The binder covers a patch of the chemotaxis protein CheW from Paenibacillaceae that is made mostly of loops and strands. Proline, aromatic and aliphatic side chains fill much of this surface, with polar residues among them. The binder is a nanobody (VHH) of 115 residues, and both chains are numbered sequentially, with no antibody numbering scheme.

Target sequence: MLLEQTQFIEFQIDQERYAFYIEDVQEIIKIQVLKQFPHAIPYVKGVINLRGQIVPVVSLRGLFHYREVEPTKDTRIIFVNHNNSIIGVIVDEVQRVASFSTIQPPPEKVGDMKGSTFVGIGVAEDGLVAIIRIGQIL

Starting nanobody: QVQLQESGGGLVQPGGSLRLSCAASGSISSFISVGWYRQPPGKQREWVATIFFFGLTFYADSVKGRFAISRDNAKNTVYLQMNDLKPEDTAVYYCNAVNFDDTSWGQGTQVTVSS

Modelled complex:
Amino acid sequence: MLLEQTQFIEFQIDQERYAFYIEDVQEIIKIQVLKQFPHAIPYVKGVINLRGQIVPVVSLRGLFHYREVEPTKDTRIIFVNHNNSIIGVIVDEVQRVASFSTIQPPPEKVGDMKGSTFVGIGVAEDGLVAIIRIGQIL
Amino acid sequence: QVQLQESGGGLVQPGGSLRLSCAASGSISSFISVGWYRQPPGKQREWVATIFFFGLTFYADSVKGRFAISRDNAKNTVYLQMNDLKPEDTAVYYCNAVNFDDTSWGQGTQVTVSS
């Protein structure tokens, strides 16, 4: 019997380490100018045309109530699947494809956020990584 | 210009439920998004919930877990299911349909939550 090792896309927001399941990730691109439209959703930064689909792009800093910052050369948009839809997620930096030897249940709190926001905590050699799915944040 | 008409408002006790409807005169699936806003008495209009093209939904923190936005493209209608209503949900509720060039607003429907 072959054991499938679960893989993640690891990224950072304000030097805190997070990860998405790799199977949720469609692609990752450098930040680019987003097309604006009238709206009042505080964390939606605009839309982008992704291969003929209009995709909303959200700030994960905004969703997590971090202070917004100006994009840098490291800023990325991670496109993730959620309920047969695609959403772009702005992160400060994408680190690596990761696997974790241990995934622990989330504590009651991770920073200022409820632990129920997170799927689990990945244990890496050099620290802890909060594992998320976009549907638990929206 | 697409015209929008809200309905389904009314008087309800705390803990009750209402479903608002936003009927469009044209195809609802041609918009980037359709959203619900509310204006409480004596306050500015505030965002409540939005449904995007392809069905992605977003909610204000104050209504997450209690309200659900959905749409029926065949009826050109967007719904707001409001559960566990509280006095602070009292407001005129407006729907709003958005394209890059155009924004359309309905005339509003009153929701009053009172014991």

All structures and outcomes below are computational predictions from a structural model, plausible but not measured by experiment.

At the start, nanobody framework residues Y37 and W47 lie against the target's A40 to P42 loop segment. In CDR2, T50, F52, L56 and F58 meet a largely hydrophobic area that includes target I41, P56 and I87. I32 of CDR1 and V98 and F100 of CDR3 gather around target F37 and P38. Every replacement is made in the nanobody, and each variant is built from and compared with the incumbent, the best design up to that point.

The first variant, V98->Q, ranks lower than the starting design. V98 in CDR3 rests on the ring of target P38, and with glutamine the model finds no dependable arrangement of the complex. A compact nonpolar side chain may suit the proline better than a flexible amide.

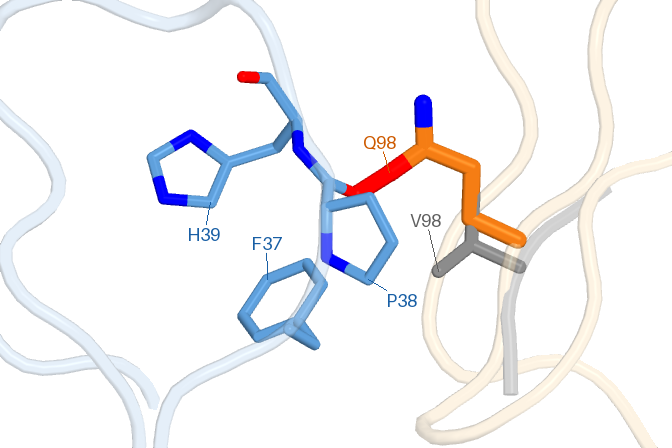
V98->Q near target F37, P38 and H39, with the old side chain in gray, the new one in orange and target residues in blue. Each close-up shows one of several predicted models, with close polar atoms joined by dashes; the text goes by what most predictions agree on, which may be fewer bonds.

With L56->A, computed binding goes down sharply. The CDR2 leucine touches target P56, S85 and I87, whereas the alanine variant has no reliable placement. In this sequence, the lost hydrophobic bulk may be needed to seat the loop.

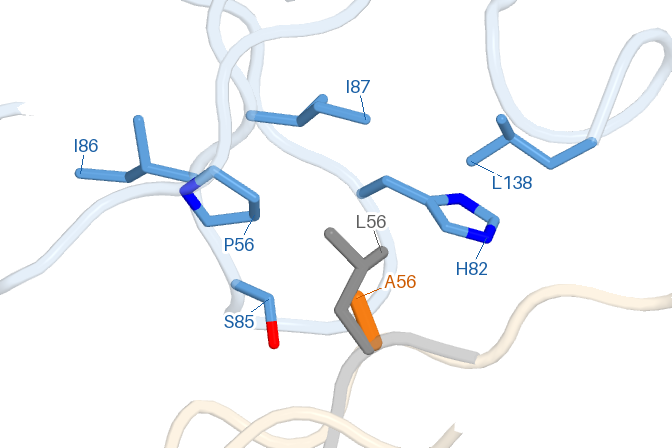
L56->A, overlaid on the earlier design's pose, near target P56, S85 and I87.

The CDR2 pair F52->P and F54->L is predicted to be very harmful. F52 lies against target F37, I41 and P56, while F54 contacts target Q53 and hydrogen-bonds through its backbone to target S85. The variant's position is uncertain. Proline removes an aromatic ring and restricts the backbone, a plausible cause, but the two replacements cannot be separated.

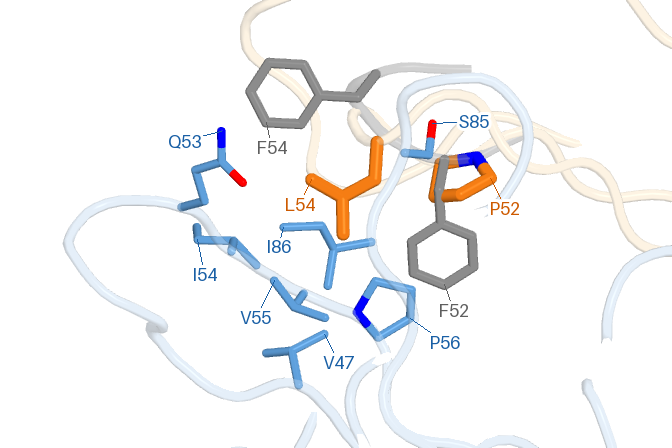
F52->P and F54->L, overlaid on the earlier design's pose, near target V47, Q53, P56 and S85.

For S33->N in CDR1, the predicted effect is negative. The serine only grazes target F37, and with asparagine the binding geometry is unresolved. So marginal a contact does not explain the loss.

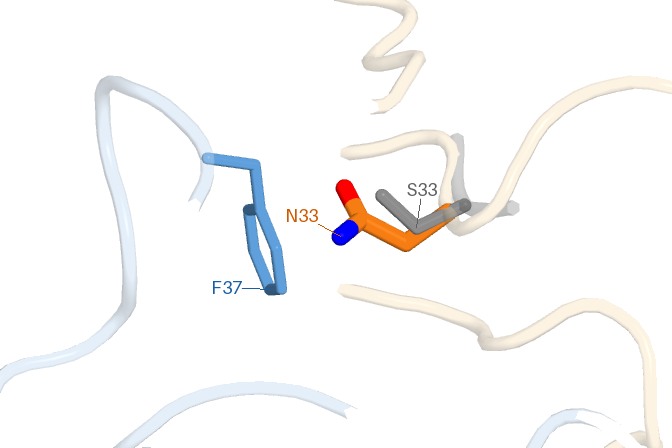
S33->N beside target F37.

Combining L56->A with F100->L underperforms in silico by a wide margin. Beyond shortening residue 56, this removes the CDR3 ring that lies against target K35, F37 and V47, and no trustworthy complex emerges. L56->A alone has a similarly large effect, so the result says little about leucine at 100.

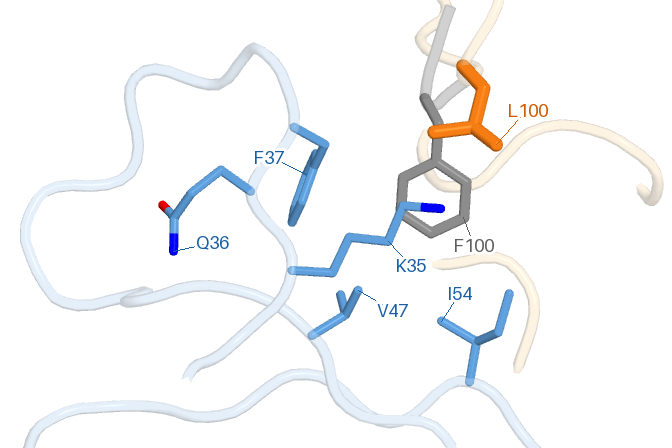
F100->L, overlaid on the earlier design's pose, near target K35, F37 and V47.

G55->S together with F100->L is predicted to be harmless, ranking about level with the incumbent. Serine, like glycine, only brushes target S85 from CDR2. L100 keeps the contact with target K35 but loses those with F37 and V47. The ring therefore appears dispensable here, unless the serine offsets its loss.

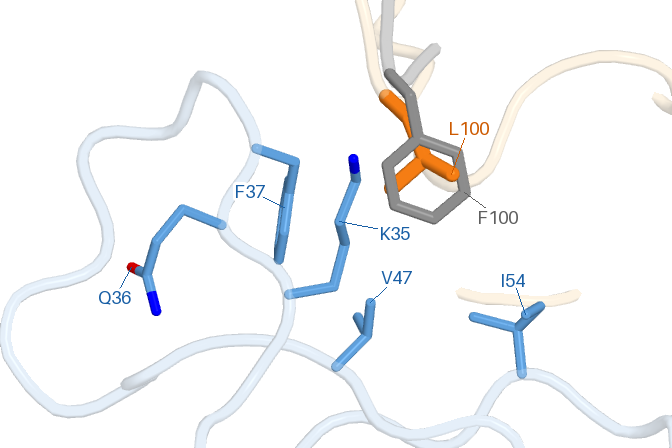
F100->L near target K35, F37 and V47.

The variant carrying I32->N and V98->R ranks far lower. The original side chains cover target F37 and P38 respectively, and the model cannot place the variant with any certainty. An amide and a long cation are probably poor partners for these nonpolar rings, though the share of each is unknown.

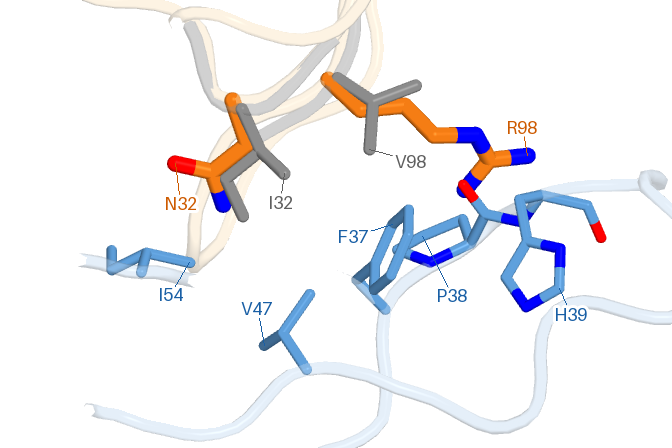
I32->N and V98->R, overlaid on the earlier design's pose, near target F37 and P38.

When T57->I is paired with F100->Q, computed binding goes down. T57 in CDR2 makes only glancing contact with target L138, whereas F100 is well engaged with target K35, F37 and V47. No well-defined complex results. Glutamine may be too polar for that site, but the isoleucine could also contribute.

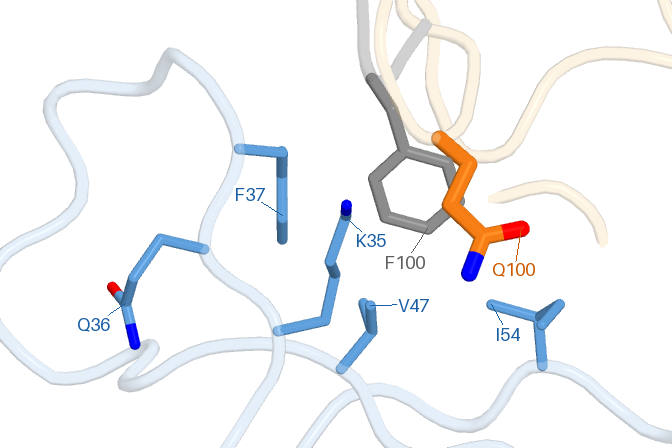
F100->Q near target K35, F37 and V47.

N99->S has a strongly negative predicted effect. This CDR3 asparagine hardly reaches target P38, yet the serine variant lacks a credible docking position. The contacts give no explanation, although a role in shaping the loop is conceivable.

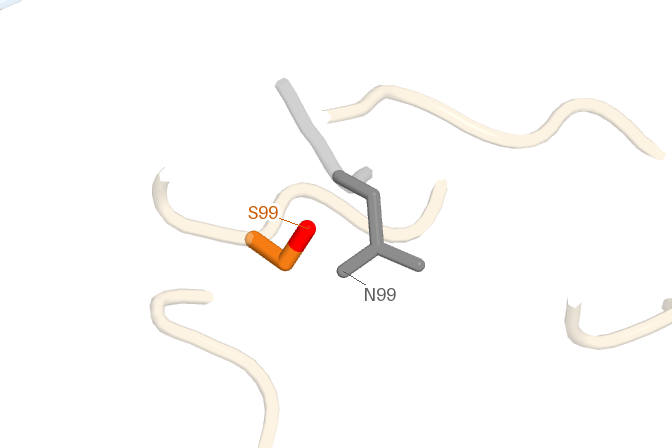
N99->S, with no target residue close enough to be drawn.

G55->Q leaves computed binding essentially unchanged. Glutamine skims target S85 just as glycine does, and neighboring F54 loses its contact with target Q53. Position 55 seems to have room for a polar side chain without gaining from it. The starting design remains the incumbent.

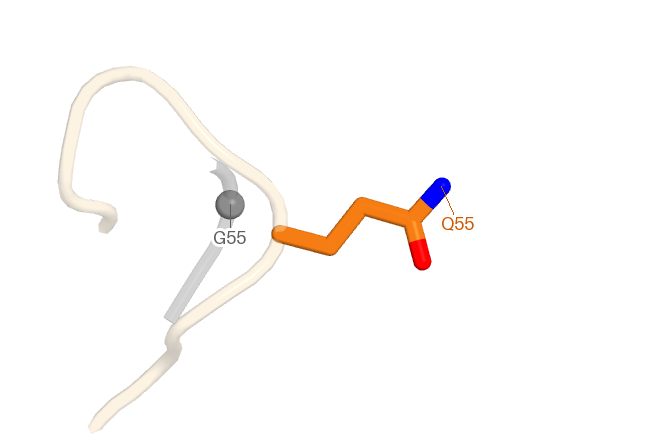
G55->Q, with no target residue near enough to appear.

With F54->N, computed binding goes up markedly, and the variant becomes the incumbent. Asparagine retains the backbone hydrogen bond to target S85 but gives up the ring's contact with target Q53, and nanobody F58 loses touch with target V58. These losses do not account for the gain. A small amide may suit the polar surroundings of Q53 and S85, or the shape of the CDR2 turn, better than phenylalanine.

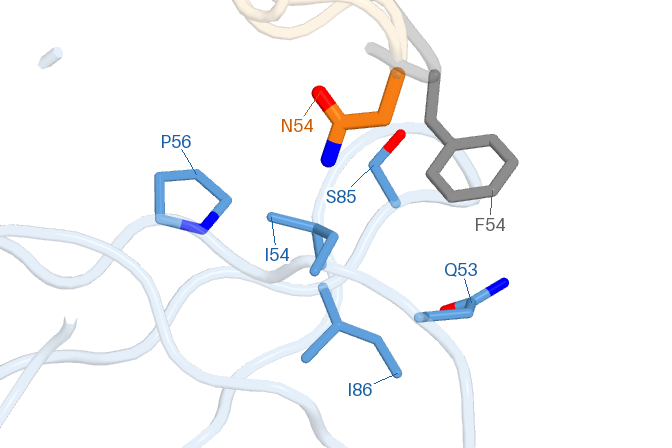
F54->N near target Q53, S85 and I86.

On this N54 background, F100->I ranks lower. Isoleucine keeps target K35 but loses F37 and V47. Elsewhere, N54 gains a hydrogen bond to the backbone of target I86, and V98 picks up target F37, evidently without compensating. Leucine shows the same reduced contact in a neutral pair, so the branching of isoleucine or the changed background may matter as well as the missing ring.

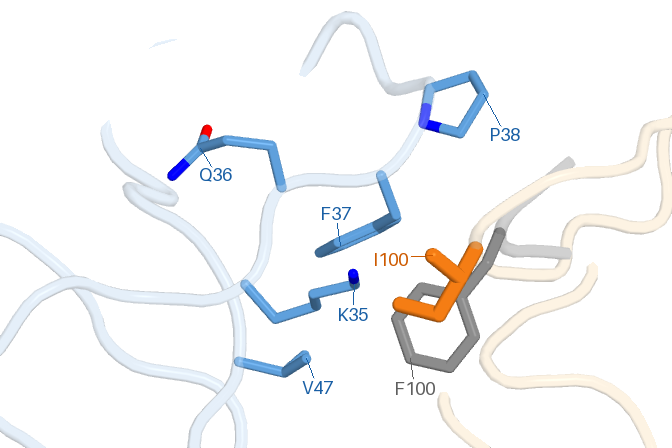
F100->I near target K35, F37 and V47.

F52->L with Y59->W, both in CDR2, is predicted to be harmful. In the incumbent, F52 spans target F37, V47 and P56, while leucine reaches only P56. Tryptophan at 59 stays at the fringe of target Y43, as tyrosine does. Nanobody L56 also loses target P56, F58 loses target I87, and D61 loses a hydrogen bond to target H65. The smaller side chain at 52 is the likelier cause, though it is not tested alone.

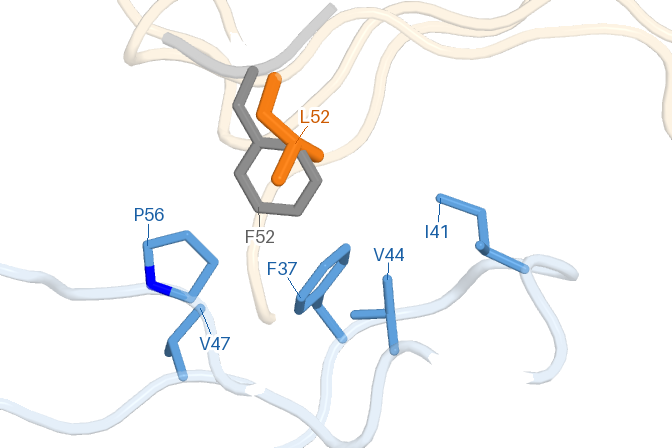
F52->L near target F37, V47 and P56.

L56->A, now made alongside N54, outperforms the incumbent in silico and replaces it. Alanine gives up side-chain contact with target P56 and S85, keeps I87, and forms a backbone hydrogen bond to S85. N54 gains contact with target Q53 and a hydrogen bond to the backbone of target I86, while F52 gains target I41. The F53 contact with target I54 and the D61 bond to target H65 disappear.

The same replacement is strongly unfavorable with F54, so its value depends on its neighbor. With asparagine at 54, a short side chain at 56 may let the loop settle against the target strand and rely on hydrogen bonds instead of bulk.

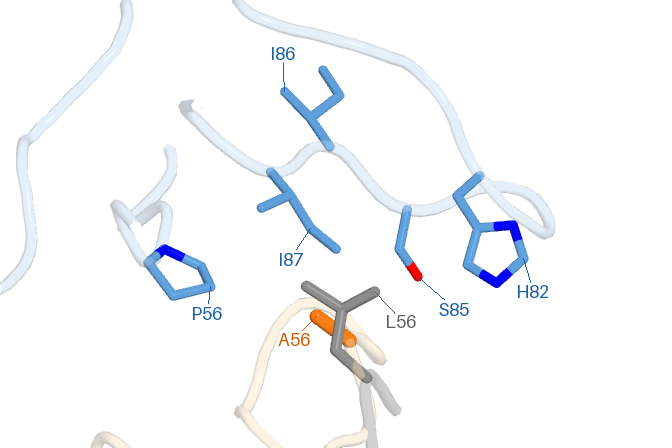
L56->A near target P56, S85, I86 and I87.

A56->Q ranks far below the new incumbent. Glutamine reaches target P56, H82, S85, I86 and I87 and hydrogen-bonds to the backbone of H82, while N54 gains a bond to target S85. However, alanine's backbone bond to S85 is gone. The wider contact may come at the cost of burying a polar group and disturbing the loop's close fit.

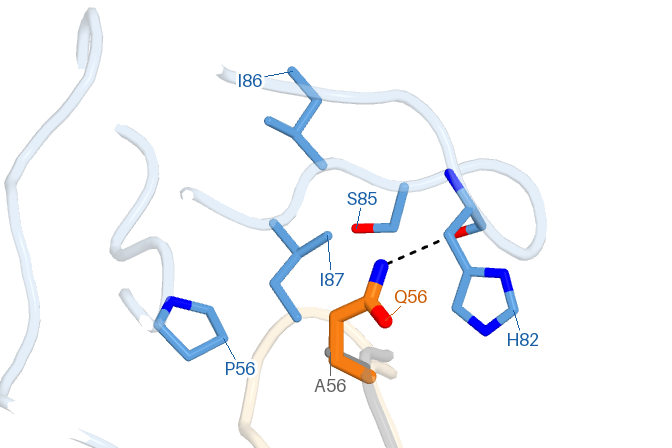
A56->Q near target P56, H82, S85, I86 and I87.

For V98->Q with T103->E, both in CDR3, the predicted effect is negative. Q98 extends over target F37, P38 and H39 and hydrogen-bonds to the H39 backbone, while E103 gives up threonine's contact with P38 and merely skirts H39. Nanobody W47, F58 and Y59 gain contacts at target Y43 and V44, but Y37 loses target A40 and N54 loses target Q53. The interface seems to shift, and the earlier result for V98->Q alone suggests that glutamine is the liability.

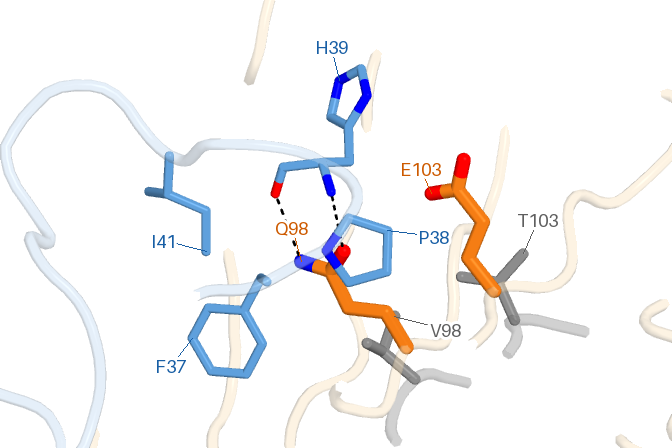
V98->Q and T103->E near target F37, P38 and H39.

F53->N with T103->E is predicted to be helpful, and both replacements are kept. Neither phenylalanine nor asparagine at CDR2 position 53 makes a lasting target contact, and glutamate at 103 largely withdraws from target P38. The contacts do not explain the gain. Removing an unengaged hydrophobic ring could help, but neither replacement can be credited separately.

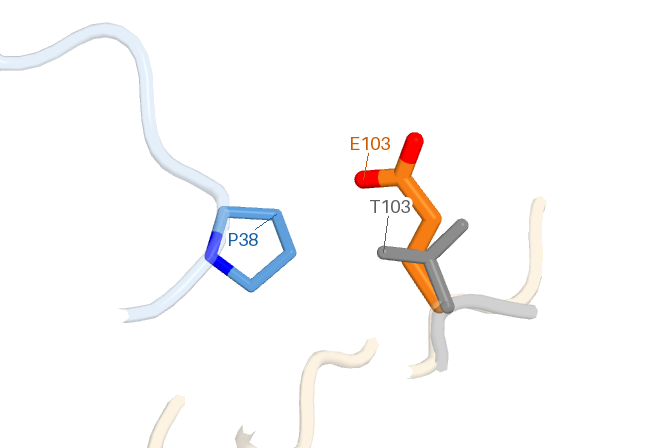
T103->E beside target P38.

This variant is the best overall. It carries F53->N, F54->N, L56->A and T103->E, ranks far higher than the start, and has a confidently modelled interface.

Final nanobody: QVQLQESGGGLVQPGGSLRLSCAASGSISSFISVGWYRQPPGKQREWVATIFNNGATFYADSVKGRFAISRDNAKNTVYLQMNDLKPEDTAVYYCNAVNFDDESWGQGTQVTVSS

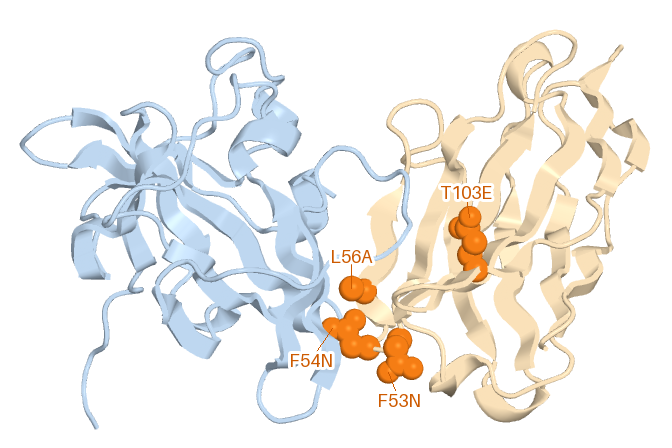
The whole final complex, with the target in pale blue, the nanobody in pale orange and side chains that differ from the start as orange spheres.

Against this target, the predictions favor hydrophobic coverage joined to a compact, hydrogen-bonding CDR2 turn. Nanobody F52 covers target F37, I41 and P56, and F58 covers target Y43, P56, V58, I87 and L138. Nonpolar I32 and V98 meet the target's F37 and P38 rings, and F100 meets target K35 and V47, although leucine may serve there. Nanobody Y37, W47 and T50 cover target A40 to P42, and K64 bonds to the backbone of target I137, but these positions, like F58, are never varied.

At the target's S85 and I86, the preferred turn has asparagine at 54 and alanine at 56, with backbone bonds from residues 54 to 56 reaching S85. Alanine is favored only once N54 is present. The predictions argue against glutamine at 56, long polar side chains at 98, isoleucine at 100 and, less directly, shrinking F52 or making I32 polar. They also favor retaining S33 and N99 despite their marginal contact, and they do not reward added contacts for their own sake.